Q: The target is the UPF0346 protein YozE: MKSFYHYLLKYRHPKPKDSISEFANQAYEDHSFPKTSTDYHEISSYLELNADYLHTMATFDEAWDQYESEVHGR

The starting design is an antibody Fv: VH: EVQLVQSGAEVKKPGSSVKVSCKASGGSFRDSYFSWVRQAPGQGLEWMGGIIVILGTPNYAQKFQGRVTITADESTSTAYMELSSLRSEDTAVYYCARLVARGESAFIWGQGTLVTVSS VL: NFMLTQPHSVSESPGKTVTISCTRSSGSIISNSVYWYQQRPGSAPTTVIYRGDSRPSGVPDRFSGSIDSSSNSASLTISGLKTEDEADYYCQSRDISSDVLVFGGGTKLTVL

Computed backbone of the complex, before any changes:
């Protein structure tokens, strides 16, 4: 199963135009990001505690909903 | 109510180790980040390291790498900081500070633990 | 890694406004990573600003935080200054790439 981190990296962009691509760029630079995790609560808690680059958890929740839809085949 | 209670003051000899405990109540211990900060007499705050409990992997300030060990015990809701090879310049008040996810994202500080290193 | 530089001391009269700066030496200052702490003599620090401009419950609204990208700095502003505001103030920021915390050197606020 693809991790959330690896899914998120697909949104990286040199000139980010939305919040998810900005998040992907910053998460890539975050060496402590839990790169193998598929657990919502583990990643959510990490981001709340450590991802100062994330303006709102709504951005994460939106990205997570897309990831979960892909993993579960919608 | 979120509270942090640290272990009592200690007097240690040079070359020994000290382990300071930080017992947390309130909020989810597993969803916590614990930061350890010290303050020598008359000096500012100095970050030593921290741990994200759910990940279990600590990070340390370069100055303390190799001498500090930070751990968390979910079963007792307690974070620990151990500093080895103590020197007189390690005399300071040692603070733990806790950040809990899914709430107000402000650090809550423990009362501090005075560690005195003297011969 | 980077440093956070604060003035060593500031002073101002009751009722006036003081601003304490916190300048980051390299890399961009990130609002969400900025915390401000108040430490009264003999006491543990307490958080007065988190994530750049947010106040914890119980902190008066006369405390405010801001970021100035052009000077790469954060500021703590205390309006309506009171004698109980006399304390040491520390800024803190995070190095995102290494997940380490950096404290400023602290600022002694005197209320005269």
């Amino acid at each position: 199963m693809k991790s959330f981190y690896h899914y998120l990296l697909k949104y990286r962009h040199p000139k980010p135009k939305d919040s998810i691509s900005e998040f992907a760029n910053q998460a890539y630079e975050d060496h402590s990001f839990p790169k193998t995790s598929t657990d919502y609560h583990e990643i959510s808690s990490y981001l709340e505690l450590n991802a100062d680059y994330l303006h709102t958890m709504a951005t994460f929740d939106e990205a997570w909903d897309q990831y979960e839809s892909e993993v579960h085949g919608r | 109510e979120v509270q942090l209670v640290q272990s009592g003051a200690e007097v240690k000899k040079p070359g020994s180790s000290v382990k300071v405990s930080c017992k947390a109540s309130g909020g989810s211990f597993r969803d916590s980040y614990f930061s350890w900060v010290r303050q020598a007499p008359g000096q500012g705050l100095e970050w030593m390291g921290g741990i994200i409990v759910i990940l279990g992997t600590p990070n340390y300030a370069q100055k303390f790498q190799g001498r500090v060990t930070i751990t968390a015990d979910e079963s007792t809701s307690t974070a620990y900081m151990e500093l080895s090879s103590l020197r007189s310049e390690d005399t300071a008040v040692y603070y733990c500070a806790r950040l809990v996810a899914r709430g107000e994202s402000a650090f809550i500080w423990g009362q501090g633990t005075l560690v005195t290193v003297s011969s | 890694n980077f440093m956070l530089t604060q003035p060593h001391s500031v002073s101002e009269s009751p009722g006036k406004t003081v601003t304490i700066s916190c300048t980051r030496s390299s890399g961009s200052i990130i609002s969400n990573s900025v915390y401000w702490y108040q430490q009264r003599p003999g006491s543990a620090p307490t958080t007065v600003i988190y994530r750049g401009d947010s106040r914890p419950s119980g902190v008066p609204d006369r405390f405010s935080g801001s970021i100035d990208s052009s000077s790469n700095s954060a500021s703590l502003t205390i309006s309506g200054l009171k004698t109980e505001d006399e304390a040491d103030y520390y800024c803190q920021s995070r190095d995102i790439s290494s997940d380490v915390l950096v404290f400023g050197g602290g600022t002694k606020l005197t209320v005269l």

How does it sit on the target?

A: Every structure and every effect on binding here is computed, from a prediction model's assessment of the interface, rather than measured. Numbering runs sequentially along the heavy chain (HC) and light chain (LC).

The heavy chain lies along a target helix. HC Asp31 and Arg102 hydrogen-bond to target Ser45 and Ser44, respectively, while HC Tyr33, Leu99 and Ala101 gather around target Leu49. HC Ile52, Ile54 and Leu55 together cover target Glu42, Tyr46 and Asn50. The light chain meets the helix's end and nearby loops, including target Asn50 and Asp52.

Q: What does HC p.Ser32Ala do in CDR-H1?

A: It is computed to be strongly unfavorable, so the starting design remains the current lead. The serine only grazes target Leu49, yet with alanine the complex cannot be placed reliably. That slight contact does not explain the loss; perhaps the hydroxyl helps shape the binder's loop.

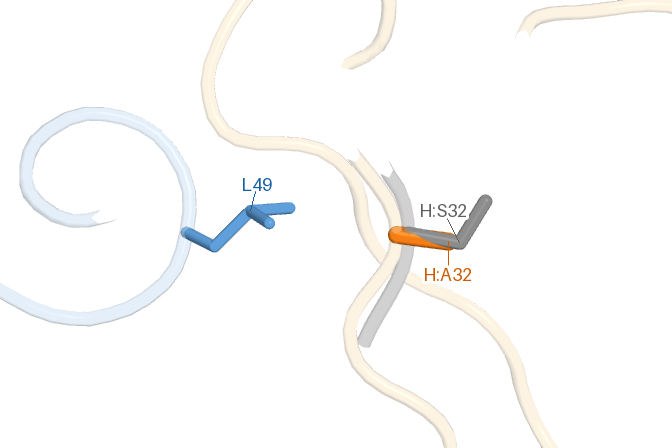
HC p.Ser32Ala is overlaid on the earlier pose beside target Leu49, with the old side chain gray, the new one orange and target residues blue. Only one of the repeated predictions is pictured each time, with dashes for its possible hydrogen bonds; some don't hold up in repeat predictions, and the text doesn't count them.

Q: And next door, HC p.Asp31Ser?

A: This candidate is inferior by the score and is set aside. Aspartate hydrogen-bonds to target Ser45, while the serine version has no dependable pose. Serine can also form hydrogen bonds, but it may be too short to do so here.

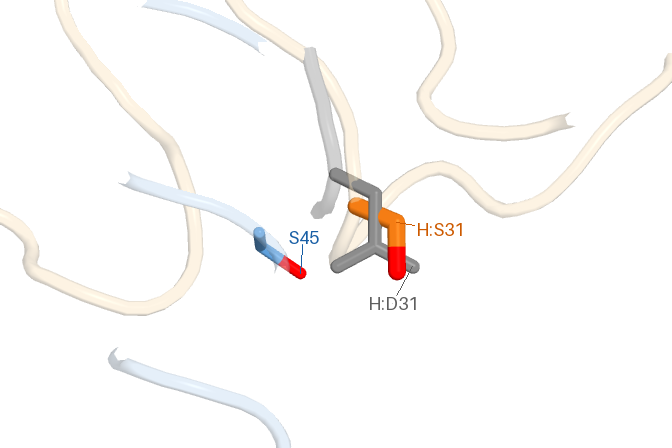
HC p.Asp31Ser is shown with target Ser45.

Q: How does LC p.Ser33Gly fare in CDR-L1?

A: It is computed to be favorable and becomes the current lead. Serine rests against target Asp52, whereas glycine hardly reaches it. Removing the side chain may relieve crowding, or let the loop adopt a backbone shape that suits this surface.

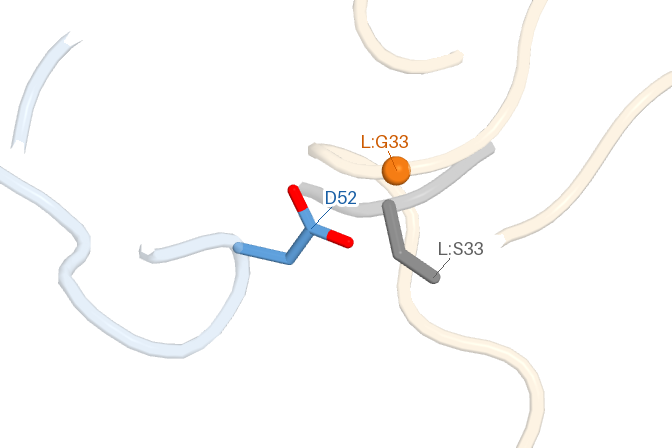
LC p.Ser33Gly appears beside target Asp52.

Q: What about HC p.Leu99Phe in CDR-H3?

A: By the score, it is far inferior to the current lead. Leucine makes a hydrophobic contact with target Leu49, and phenylalanine leaves the binding mode uncertain. Both are nonpolar, so the likely difficulty is fitting a larger, rigid ring into the space.

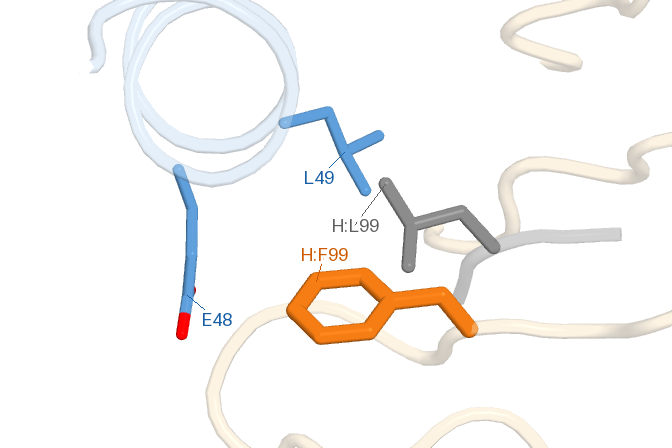
HC p.Leu99Phe is drawn with target Glu48 and Leu49.

Q: What happens with LC p.Asp99Pro in CDR-L3?

A: It is computed to be about neutral, so aspartate stays. In the current lead, that aspartate hydrogen-bonds to target Ser32 and Asn50; proline merely brushes target Ser32. Something may offset the lost bonds, possibly the removal of a negative charge facing an acidic target.

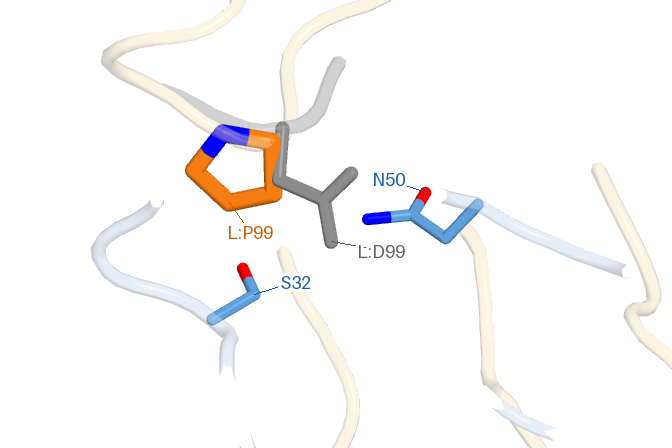
LC p.Asp99Pro is shown with target Ser32 and Asn50.

Q: Back in CDR-H1, how does HC p.Ser32Ile compare?

A: It is far inferior by the score. Serine's faint contact with target Leu49 gives way to a complex with no trustworthy placement. Since both a small and a bulky nonpolar replacement fare badly, serine's polarity or its influence on the loop probably matters beyond size alone.

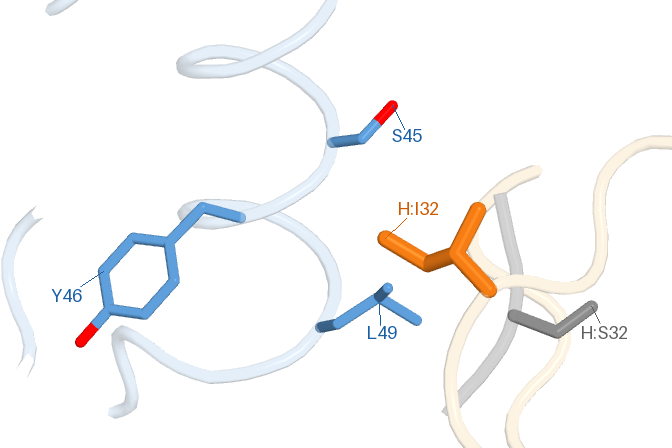
HC p.Ser32Ile is overlaid on the earlier pose with target Ser45, Tyr46 and Leu49.

Q: What does HC p.Ser105Lys do in CDR-H3?

A: This candidate is superior by the score and becomes the current lead, carrying LC Gly33 along. Serine has no consistent target contact, but lysine lies against target Glu48 and forms a salt bridge with it. Its length and positive charge plausibly account for the gain. Elsewhere, LC Ile96 picks up contact with target Asp30, and LC Arg94 loses a hydrogen bond to the backbone of target Leu49.

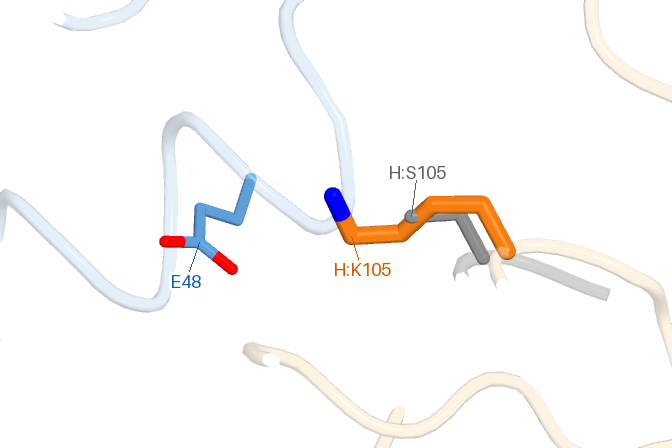
HC p.Ser105Lys appears with target Glu48.

Q: And LC p.Arg94Pro in CDR-L3?

A: That edit is computed to be highly unfavorable. Arginine lies against target Asn50, hydrogen-bonds to it and makes a salt bridge with target Asp52. Proline offers only packing against that aspartate. Losing the charge and hydrogen-bond donors is the likely cost, though proline may also distort the loop.

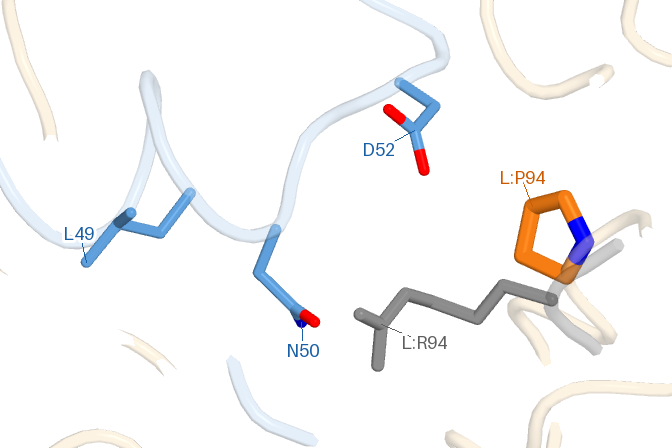
LC p.Arg94Pro is drawn with target Leu49, Asn50 and Asp52.

Q: How about HC p.Ala101Pro in CDR-H3?

A: By the score, it is much inferior. Alanine nestles against target Glu48 and Leu49, while the proline candidate has no well-defined pose. Proline restricts the backbone and removes its amide hydrogen, either of which could upset a loop lying so close to the helix.

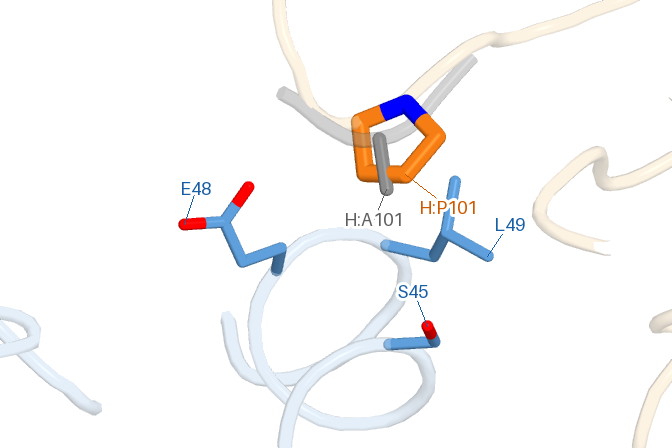
HC p.Ala101Pro is shown with target Ser45, Glu48 and Leu49.

Q: What comes of LC p.Arg51Leu in CDR-L2?

A: It is computed to be unfavorable, and arginine stays. Arginine lightly touches target Leu54, whereas leucine makes no lasting contact. LC Asn32 gains a hydrogen bond to the backbone of target Asp52, and LC Ile96 loses contact with target Asp30. These mixed changes explain little, although losing a positive charge near an acidic surface may contribute.

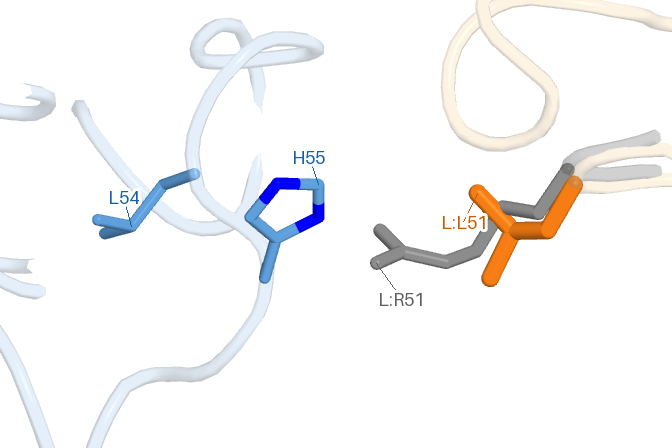
LC p.Arg51Leu appears with target Leu54 and His55.

Q: In CDR-H2, what is the effect of HC p.Ile54Leu?

A: It is roughly level by the score, leaving the current lead unchanged. Both side chains rest on target Glu42. HC Asp31 gains packing against target Ser45, while HC Leu55 loses its contact with target Glu42. The position seems to tolerate different branching at the same size and hydrophobicity.

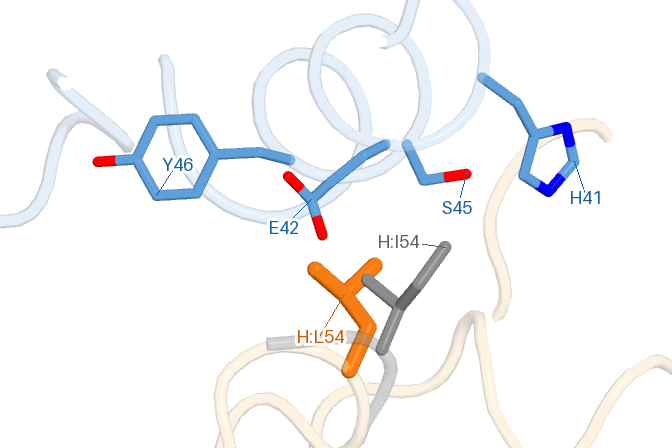
HC p.Ile54Leu is drawn with target His41, Glu42, Ser45 and Tyr46.

Q: And HC p.Ile54Asn at the same position?

A: This is computed to be strongly unfavorable. Isoleucine leans on target Glu42, but with asparagine the arrangement is too uncertain to assign contacts. Taken with the leucine result, this suggests a need for nonpolar bulk, perhaps against the carbon stem of the glutamate.

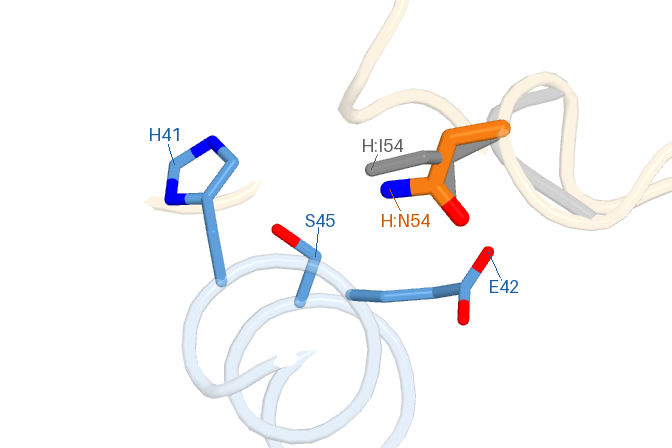
HC p.Ile54Asn is shown with target His41, Glu42 and Ser45.

Q: Returning to CDR-L1, how does LC p.Gly33Asn do?

A: It is far inferior by the score, so glycine is kept. Where glycine skims target Asp52, asparagine presses against it and adds a hydrogen bond. Meanwhile, LC Asn32 trades a hydrogen bond to the backbone of target Leu54 for one to that of target Asp52. Glycine outranks both serine and asparagine despite touching less, which suggests that room or backbone freedom matters more here than direct contact.

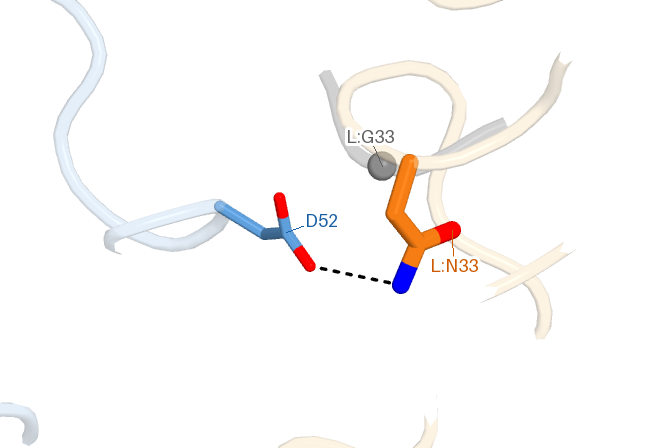
LC p.Gly33Asn appears beside target Asp52.

Q: What about HC p.Leu55Lys in CDR-H2?

A: The edit is computed to be unfavorable and is dropped. Leucine covers target Glu42 and Tyr46; lysine instead hydrogen-bonds to the backbone of target Ser32, with no salt bridge to the glutamate. That bond apparently cannot repay the lost packing, so a nearby acid is no guarantee that lysine will help.

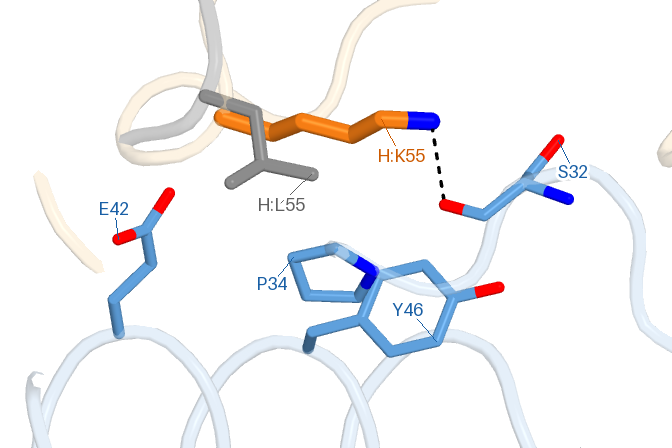
HC p.Leu55Lys is drawn with target Ser32, Pro34, Glu42 and Tyr46.

Q: How does LC p.Asp99Ser fare in CDR-L3?

A: It is superior by the score and becomes the current lead. Serine keeps aspartate's hydrogen bonds to target Ser32 and Asn50, though not its packing against the former. The backbone of LC Ser97 gains hydrogen bonds with target His31, LC Arg94 regains its bond to the backbone of target Leu49, and LC Ile96 loses contact with target Asp30. Proline and serine both remove the charge, but only serine preserves the hydrogen bonds, which may explain why it alone comes out ahead.

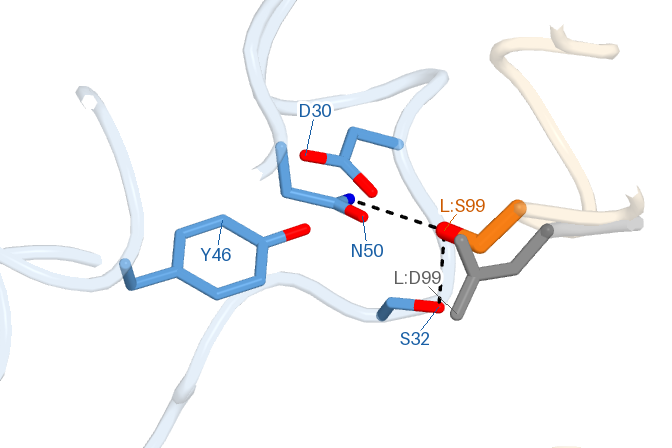
LC p.Asp99Ser is shown with target Asp30, Ser32, Tyr46 and Asn50.

Q: Which design ranks best overall?

A: The one combining HC p.Ser105Lys with LC p.Ser33Gly/p.Asp99Ser. It is far superior to the start by the score, and its interface is predicted with confidence.

Its sequence is: VH: EVQLVQSGAEVKKPGSSVKVSCKASGGSFRDSYFSWVRQAPGQGLEWMGGIIVILGTPNYAQKFQGRVTITADESTSTAYMELSSLRSEDTAVYYCARLVARGEKAFIWGQGTLVTVSS VL: NFMLTQPHSVSESPGKTVTISCTRSSGSIISNGVYWYQQRPGSAPTTVIYRGDSRPSGVPDRFSGSIDSSSNSASLTISGLKTEDEADYYCQSRDISSSVLVFGGGTKLTVL

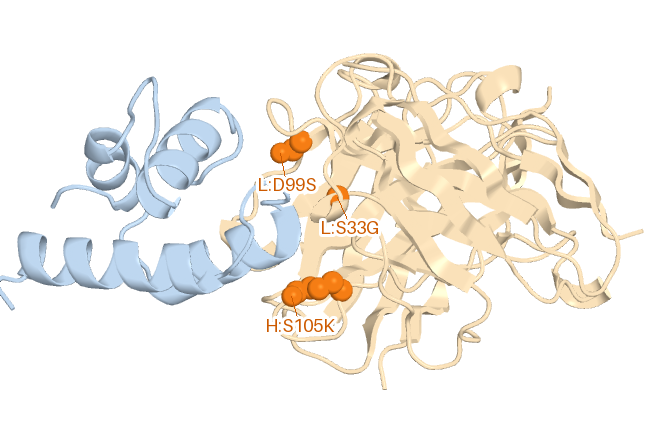
The whole final complex shows the target in pale blue and the binder in pale orange, with side chains that differ from the start as orange spheres.

Q: What does this target want from a binder?

A: The predictions favor positive side chains that reach particular acids: HC Lys105 for target Glu48, and LC Arg94 for target Asp52. Along the helix, they favor nonpolar packing, with isoleucine or leucine at HC position 54 against target Glu42, HC Leu55 over target Glu42 and Tyr46, and compact HC Ala101 by target Leu49. Hydrogen bonds complete the site, from HC Asp31 to target His41 and Ser45, and from uncharged LC Ser99 to target Ser32 and Asn50. LC Gly33, HC Ser32 and LC Arg51 are preferred despite little direct contact.

They disfavor an aromatic ring in place of HC Leu99, proline in place of HC Ala101 or LC Arg94, polar or charged replacements for HC Ile54 and Leu55, and added bulk at LC Gly33, even when it brings an extra hydrogen bond.